# A helical minibinder against a Bacteroides head-tail connector protein

The target is a head-tail connector protein from Bacteroides, and the binder is a 70-residue miniprotein. All structures and binding outcomes described here come from computation, not laboratory measurement.

Target sequence: MSELRVVTLDELKAQMRVDFEDEDDIITLYGSAAEDAIIEGTHRTLDELKRMGYAEKNGGSQEGELFPDRLKLAILILAAHNYRNREPVASVAQNSVPYSLEVYCKPYRKLTDREV

Starting design: SKKMKRIILKIKLIINIIIDAIEQKIQLKIDAKIYGLSEKTVKKQQKKIIKDLPVILKEGLKDLEDIINQ

Here is the predicted structure of the unmutated complex.
Amino acid sequence: MSELRVVTLDELKAQMRVDFEDEDDIITLYGSAAEDAIIEGTHRTLDELKRMGYAEKNGGSQEGELFPDRLKLAILILAAHNYRNREPVASVAQNSVPYSLEVYCKPYRKLTDREV
Amino acid sequence: SKKMKRIILKIKLIINIIIDAIEQKIQLKIDAKIYGLSEKTVKKQQKKIIKDLPVILKEGLKDLEDIINQ
Repeated sequence: MSELRVVTLDELKAQMRVDFEDEDDIITLYGSAAEDAIIEGTHRTLDELKRMGYAEKNGGSQEGELFPDRLKLAILILAAHNYRNREPVASVAQNSVPYSLEVYCKPYRKLTDREV
Repeated sequence: SKKMKRIILKIKLIINIIIDAIEQKIQLKIDAKIYGLSEKTVKKQQKKIIKDLPVILKEGLKDLEDIINQ
């Protein structure tokens, strides 16, 4: 069973507009995959992102941990997008982050040697 | 000179952060229509884009300093 690190099953179901329990396992899988994709897109660790999110709500302090709201929104959107666009014959080309969601990752991306 | 190069890199970072903020404001309006985000959610996130800029800039400057000092 995939494990959620950022969003809750209730949040995922709210975004997907699902009110039944029959698909809780697969919805969790979509959520976990979206978390991995968005976090990987920043090139930062989960701990780094949580310190940034805490700082955003606490005047720049990095003494606590809170995942950034905007990335959490991106996770929910991506998970719901993939859930809505699933195919019986598995169009597996849907495992990448759409360009529109990259926009939410870009402010949080770690700057690298190539980008200076 | 190294001093001028540092200044140019910092200016470039600030410009990119502003461009990213503009792109995010636009994308939130688009995503609201596609994914059914509430007006409340969109307005909240658009205000946060501006509020969060000092944190975004601070982390970007820290990354830049690490690269320059390698």

The binder lays two helices across the target. On the first, Asp20 and Glu23 form salt bridges with target Lys106, Gln27, Leu28 and Asp31 gather around target Tyr104, and Tyr35 hydrogen-bonds to target His81. On the second, Asp52 pairs with target Arg70, Ile56 rests against target Pro107 and Tyr108, and Asp63, Leu64 and Ile67 meet the target loop at Leu111.

Each mutant is made from, and compared with, the reference: the best design so far, initially the starting design.

## D52L

In short, D52L is predicted to bind far worse. Binder Asp52, on the second helix, forms a salt bridge with target Arg70 despite lying near the negative charge of target Glu56. Leucine is similar in shape but uncharged, and the mutant cannot be placed reliably on the target. The lost ion pair is a plausible cause.

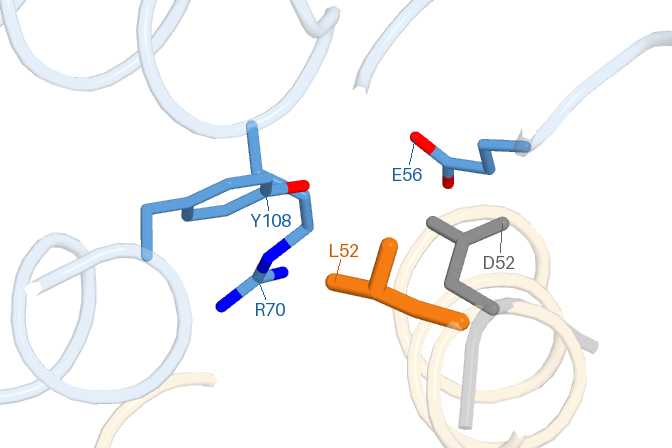
D52L beside target Glu56, Arg70 and Tyr108, with the old side chain in gray, the new one in orange and target residues in blue. These views use one predicted model apiece and draw its polar contacts as dashes; the text follows the consensus of the predictions, so the two can differ.

## Q45D

Q45D amounts to a large predicted setback. Binder Gln45, on the second helix, only grazes target Asp69, Arg70 and Leu73, yet with aspartate no dependable binding arrangement emerges. Repulsion from target Asp69 may contribute, although such faint contacts hardly explain the size of the effect.

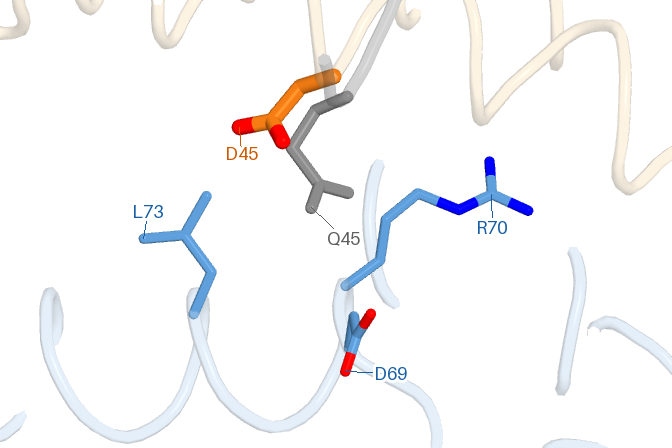
Q45D near target Asp69, Arg70 and Leu73.

## Q24V/E59Q

With Q24V/E59Q in place, modelled binding is stronger than for the reference. On the first helix, Val24 gives up glutamine's hydrogen bond to target Arg70, keeps contact with target Val103 and Pro107, and adds target Tyr104, a nonpolar patch that should suit it. On the second, Gln59 loses glutamate's hydrogen bond to target Gln62 and lies against target Arg44 and Met52. The salt bridge from binder Asp20 to target Lys106 also goes. This mutant cannot apportion the gain, and both replacements enter the reference.

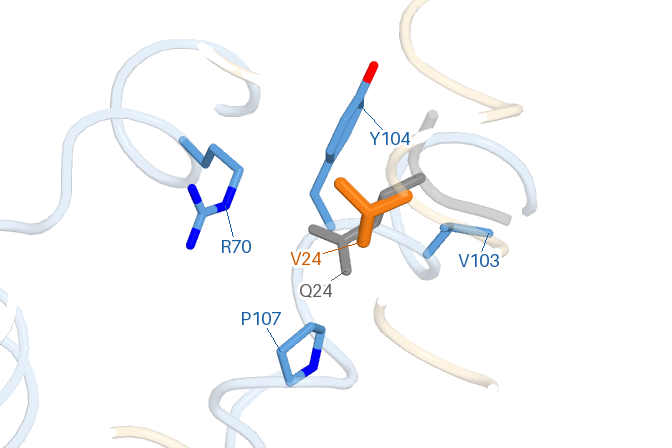
Q24V among target Arg70, Val103, Tyr104 and Pro107.

## I56E

When I56E is introduced into the reference, predicted binding declines sharply. Binder Ile56, on the second helix, rests on the nonpolar ring of target Pro107. With glutamate, the binder has no trustworthy placement, perhaps because a carboxylate pays heavily for shedding water against such a surface.

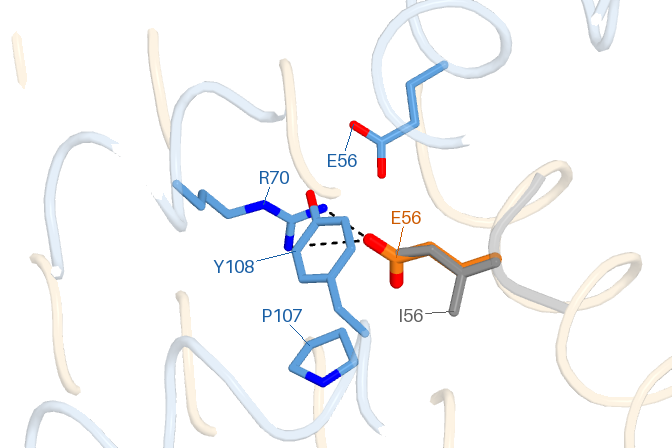
I56E with target Glu56, Arg70, Pro107 and Tyr108.

## L28I

The computed outcome of L28I is a large loss of binding. Both leucine and isoleucine at this first-helix position touch target Tyr104, so the contacts offer no explanation. Branching next to the backbone may fit the helix or its surroundings less well.

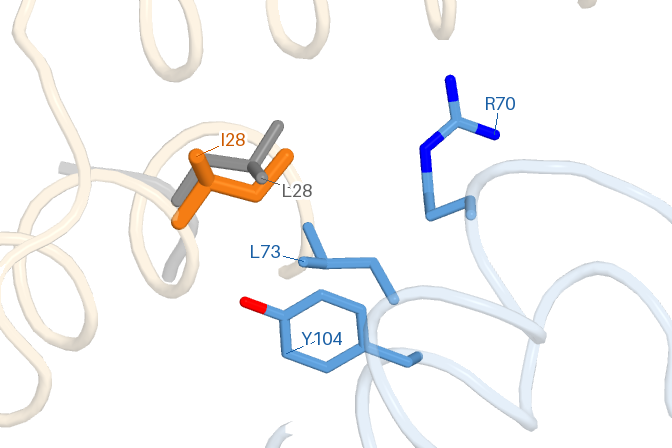
L28I with target Arg70, Leu73 and Tyr104.

## D52R/I56L

D52R/I56L is expected to leave the binder holding the target less tightly. Binder Arg52 reverses the local electrostatics: it pairs with target Glu56 and hydrogen-bonds to target Tyr108, but brings positive charge beside target Arg70, aspartate's former partner. One turn along, binder Leu56 touches target Pro107 and Tyr108. The new pairing may be a poor exchange, though either replacement could be responsible.

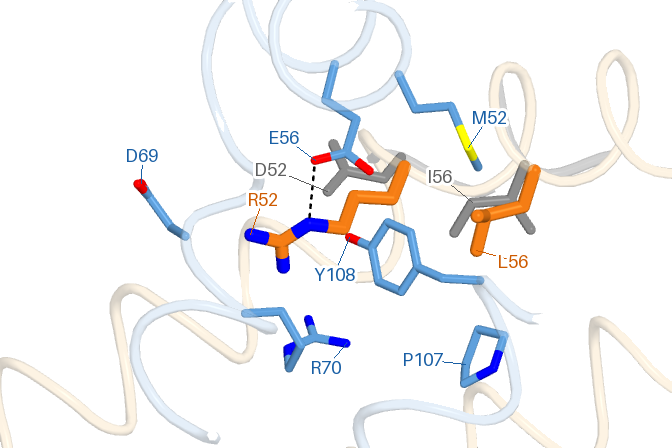
D52R/I56L with target Met52, Glu56, Asp69, Arg70, Pro107 and Tyr108.

## K48S

In brief, K48S is predicted to bind better. In the reference, Lys48 on the binder's second helix pairs with target Glu56 and touches target Lys57, but also sits near positively charged target Arg70. Serine instead hydrogen-bonds to that arginine, including through the backbone. Trading repulsion for a small polar partner seems to outweigh the lost salt bridge. K48S joins Q24V/E59Q in the reference.

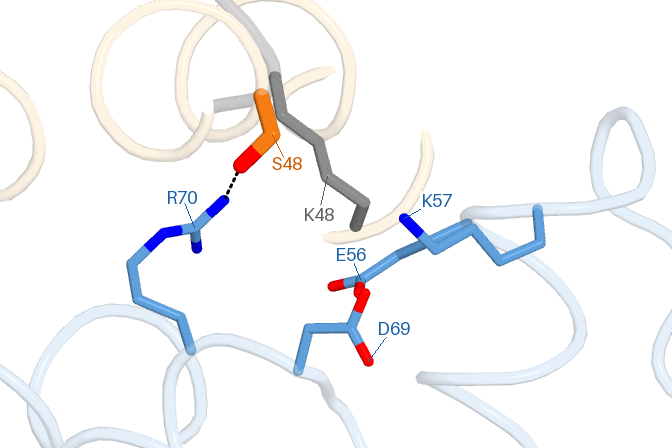
K48S among target Glu56, Lys57, Asp69 and Arg70.

## Q59E

Q59E, which restores the starting residue, is a predicted setback. Binder Glu59 stays against target Met52 but leaves target Arg44, gaining a salt bridge with target Arg51 while approaching negatively charged target Glu48. Farther away, binder Tyr35 loses its hydrogen bond to target His81. This isolates a benefit of Gln59 in the present reference, possibly because a neutral amide better suits a patch of mixed charge.

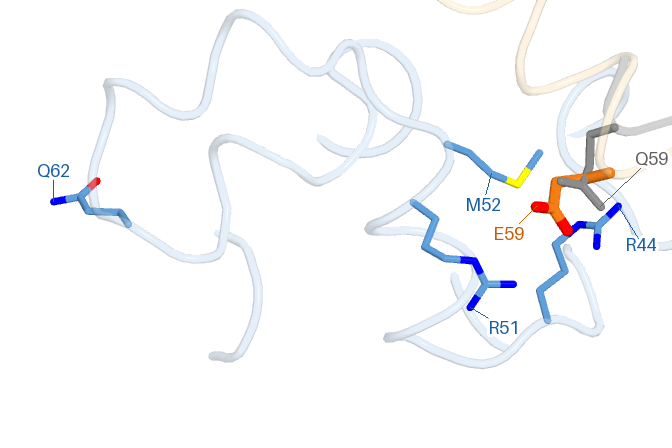
Q59E with target Arg44, Arg51, Met52 and Gln62.

## I56T

With I56T in place, computed binding is about the same as for the reference. Binder Thr56 preserves the contact with target Pro107 and also reaches target Tyr108. Threonine branches like isoleucine and, unlike glutamate, carries no charge, which may be why it is tolerated. The reference keeps Ile56.

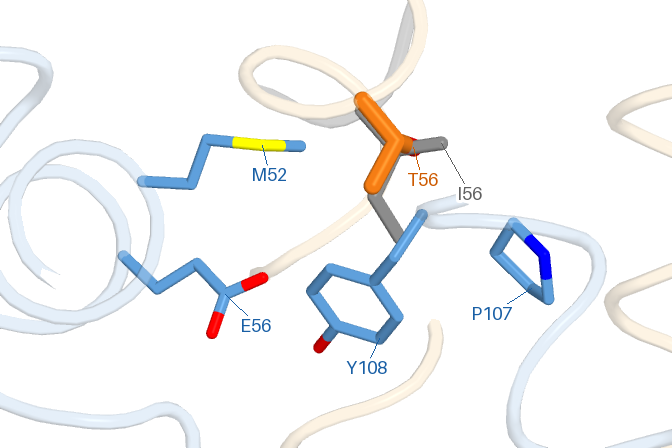
I56T with target Met52, Glu56, Pro107 and Tyr108.

## I34K/V55L

When I34K/V55L is introduced, predicted binding holds steady. On the first helix, Ile34 has no lasting target contact, and lysine merely brushes target Arg84. On the second, Leu55 keeps valine's contacts with target Ala55 and Glu56 and extends to target Gly60. Both positions appear peripheral, and neither replacement is retained.

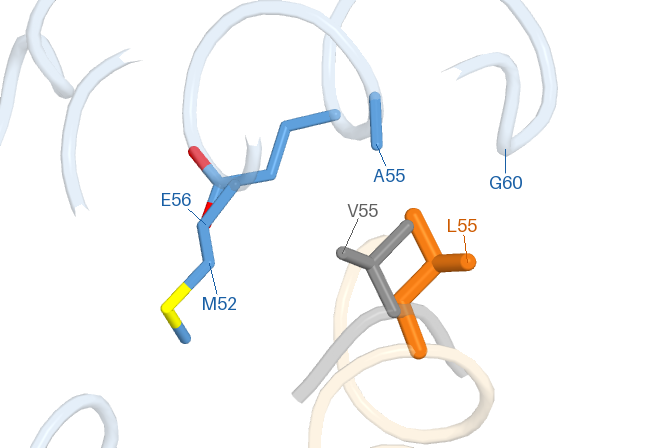
V55L beside target Met52, Ala55, Glu56 and Gly60.

## Q27M/Q45K

The modelled outcome of Q27M/Q45K is a large loss of binding. On the first helix, Met27 keeps glutamine's contacts with target Tyr99, Val103 and Tyr104 and adds target Ser100. Binder Lys45 only skims target Arg70, a like charge. Meanwhile binder Asp31 loses its packing against target Ile77 and Tyr104, and binder Tyr35 its hydrogen bond to target His81. These indirect losses may matter, but cannot be assigned to either replacement.

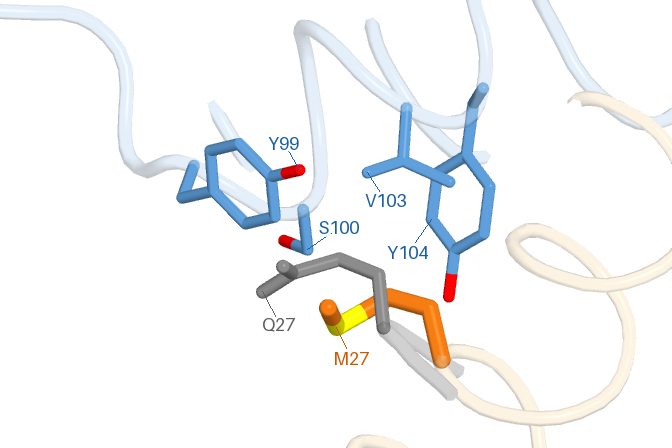
Q27M with target Tyr99, Ser100, Val103 and Tyr104.

## D31F/K51H

D31F/K51H is expected to loosen the binder's hold. On the first helix, Phe31 spreads over target Ile77, Ser100, Leu101 and Tyr104 but cannot reproduce aspartate's hydrogen bond to the tyrosine. On the second, His51, like the lysine before it, scarcely reaches target Glu56. Broader nonpolar contact may fail to repay the hydrogen bond, although the two replacements are not separated here.

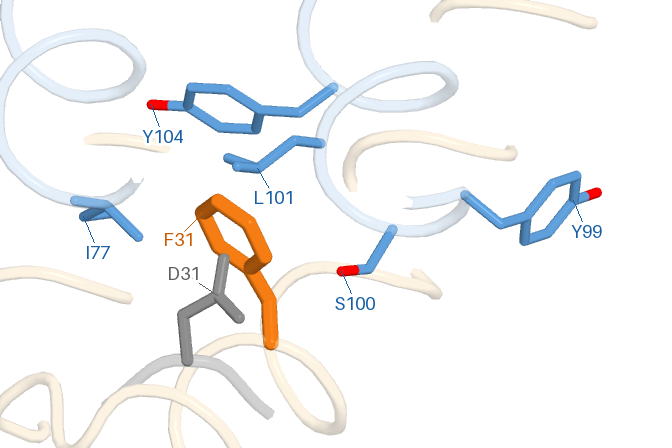
D31F among target Ile77, Tyr99, Ser100, Leu101 and Tyr104.

## L28M

Put simply, L28M is predicted to bind worse. Binder Met28 still touches target Tyr104, so the local contact does not explain the result. On the other helix, Gln59 loses target Arg44 and Asp63 loses its hold on target Leu111. Together with L28I, this suggests that leucine's particular shape matters beyond its hydrophobicity.

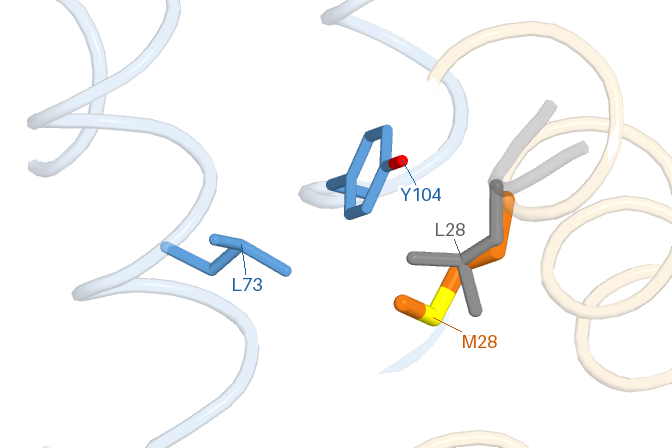
L28M beside target Leu73 and Tyr104.

## L37E

L37E comes out as a computed setback. Leu37, in the loop joining the binder's helices, lies against target Leu73. Glutamate instead touches target Ile77 and hydrogen-bonds to target Gln15, while binder Asp63 loses its hydrogen bond to the backbone of target Leu111. The nonpolar contact between the leucines is probably worth more than the new polar one.

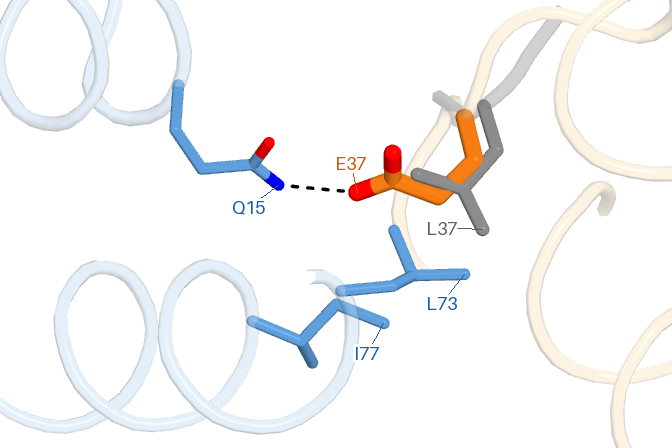
L37E with target Gln15, Leu73 and Ile77.

## D31K

With D31K in place, predicted binding is weaker than for the reference. Binder Asp31 touches target Ile77 and hydrogen-bonds to target Tyr104, whereas lysine finds no stable partner. The bond from binder Tyr35 to target His81 also disappears. Neither lysine nor phenylalanine can accept a hydrogen bond as aspartate does, which suggests that this site prefers an acceptor.

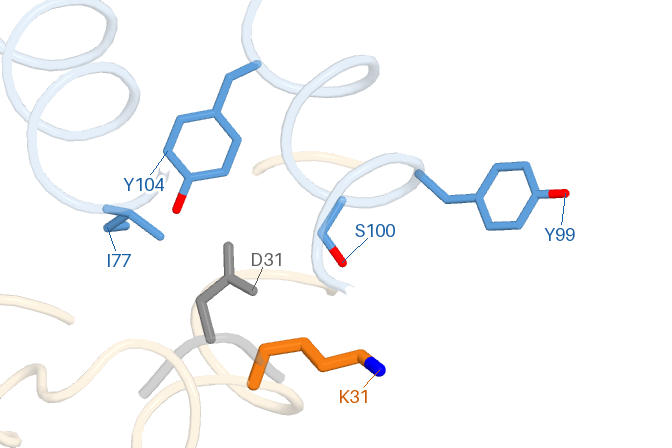
D31K near target Ile77, Tyr99, Ser100 and Tyr104.

## L9V

When L9V is introduced, modelled binding is essentially unchanged. Early in the binder's first helix, both leucine and the shorter valine reach target Val116, so either nonpolar side chain seems sufficient. The reference keeps Leu9.

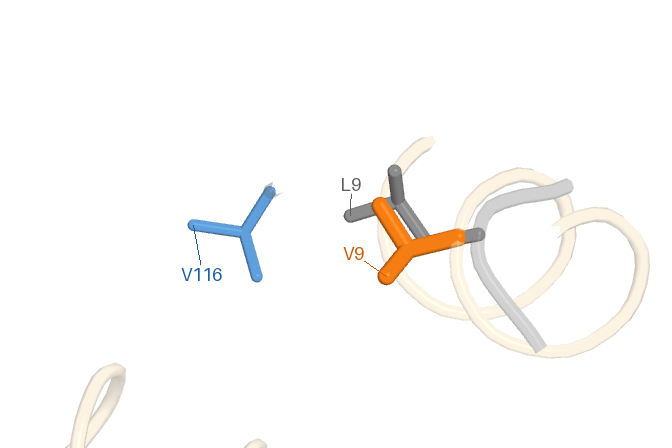
L9V beside target Val116.

## D52Y

The predicted outcome of D52Y is a loss of binding. Binder Tyr52 lies against target Glu56 and Arg70 but forms no salt bridge, and binder Tyr35 loses its hydrogen bond to target His81. As with leucine and arginine here, the likely shortcoming is the absence of a negative charge facing target Arg70.

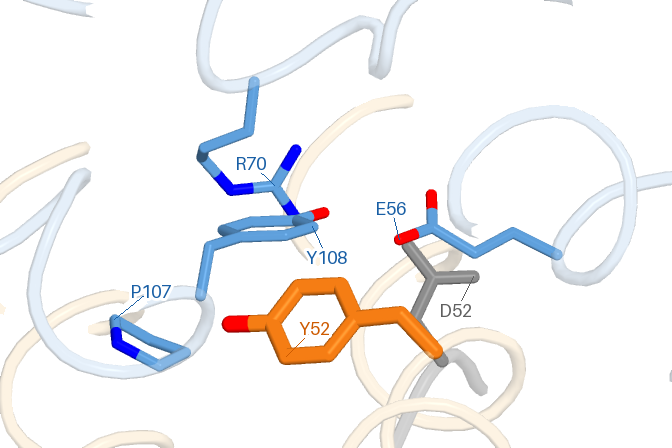
D52Y with target Glu56, Arg70, Pro107 and Tyr108.

## V24E

V24E is expected to leave the binder holding the target more tightly. Binder Glu24 gives up valine's contact with target Pro107 but stays against target Val103 and Tyr104, while its carboxylate forms a salt bridge with target Arg70. Binder Asp20 regains its pairing with target Lys106, and binder Thr41 and Gln45 settle against target Leu73, although binder Leu28 loses target Tyr104. Glutamate seems to combine valine's packing with a charged version of the original glutamine's bond to the arginine. V24E enters the reference.

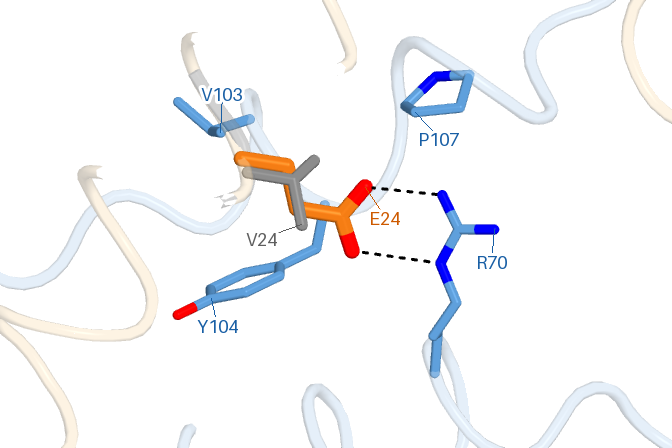
V24E among target Arg70, Val103, Tyr104 and Pro107.

## The final design: Q24E/K48S/E59Q

The best design overall carries Q24E/K48S/E59Q relative to the start. It is predicted to bind far better than the starting design, and its interface is modelled with confidence.

Final sequence: SKKMKRIILKIKLIINIIIDAIEEKIQLKIDAKIYGLSEKTVKKQQKSIIKDLPVILKQGLKDLEDIINQ

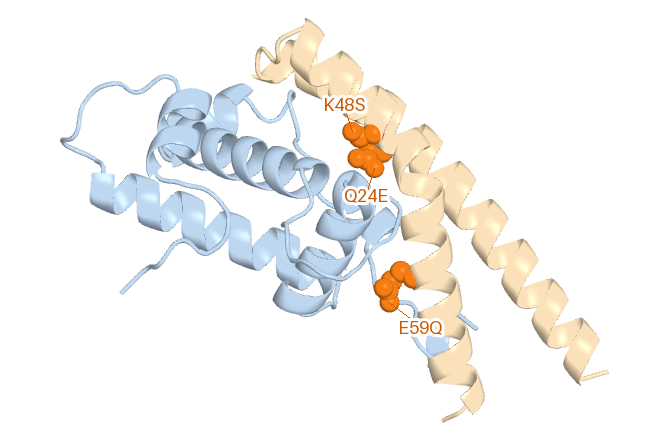
The whole final complex, with the target in pale blue, the binder in pale orange and the side chains of Q24E/K48S/E59Q as orange spheres.

## What this target wants from a binder

The predictions favor a binder organized around target Arg70, with carboxylates from binder Glu24 and Asp52 and neutral polar neighbors in Gln45 and Ser48. Around target Tyr104, they favor a hydrogen-bond acceptor at binder position 31 and leucine specifically at 28, even though that leucine's direct contact does not persist. Elsewhere they favor nonpolar binder Leu37 against target Leu73, uncharged isoleucine or threonine at binder position 56 over target Pro107, and neutral binder Gln59 beside target Arg44 and Met52.

Binder Asp20, Glu23, Tyr35, Asp63, Leu64 and Ile67 also carry the modelled interface, but their preferences are untested. Binder positions 9, 34 and 55 appear to tolerate the replacements tried.

The predictions argue against removing the binder's acids at 31 and 52, adding acids at 37, 45, 56 or 59, and placing positive charge beside target Arg70. They favor negative charge where it meets a specific partner, and give little reward for extra contact gained at the cost of those pairings.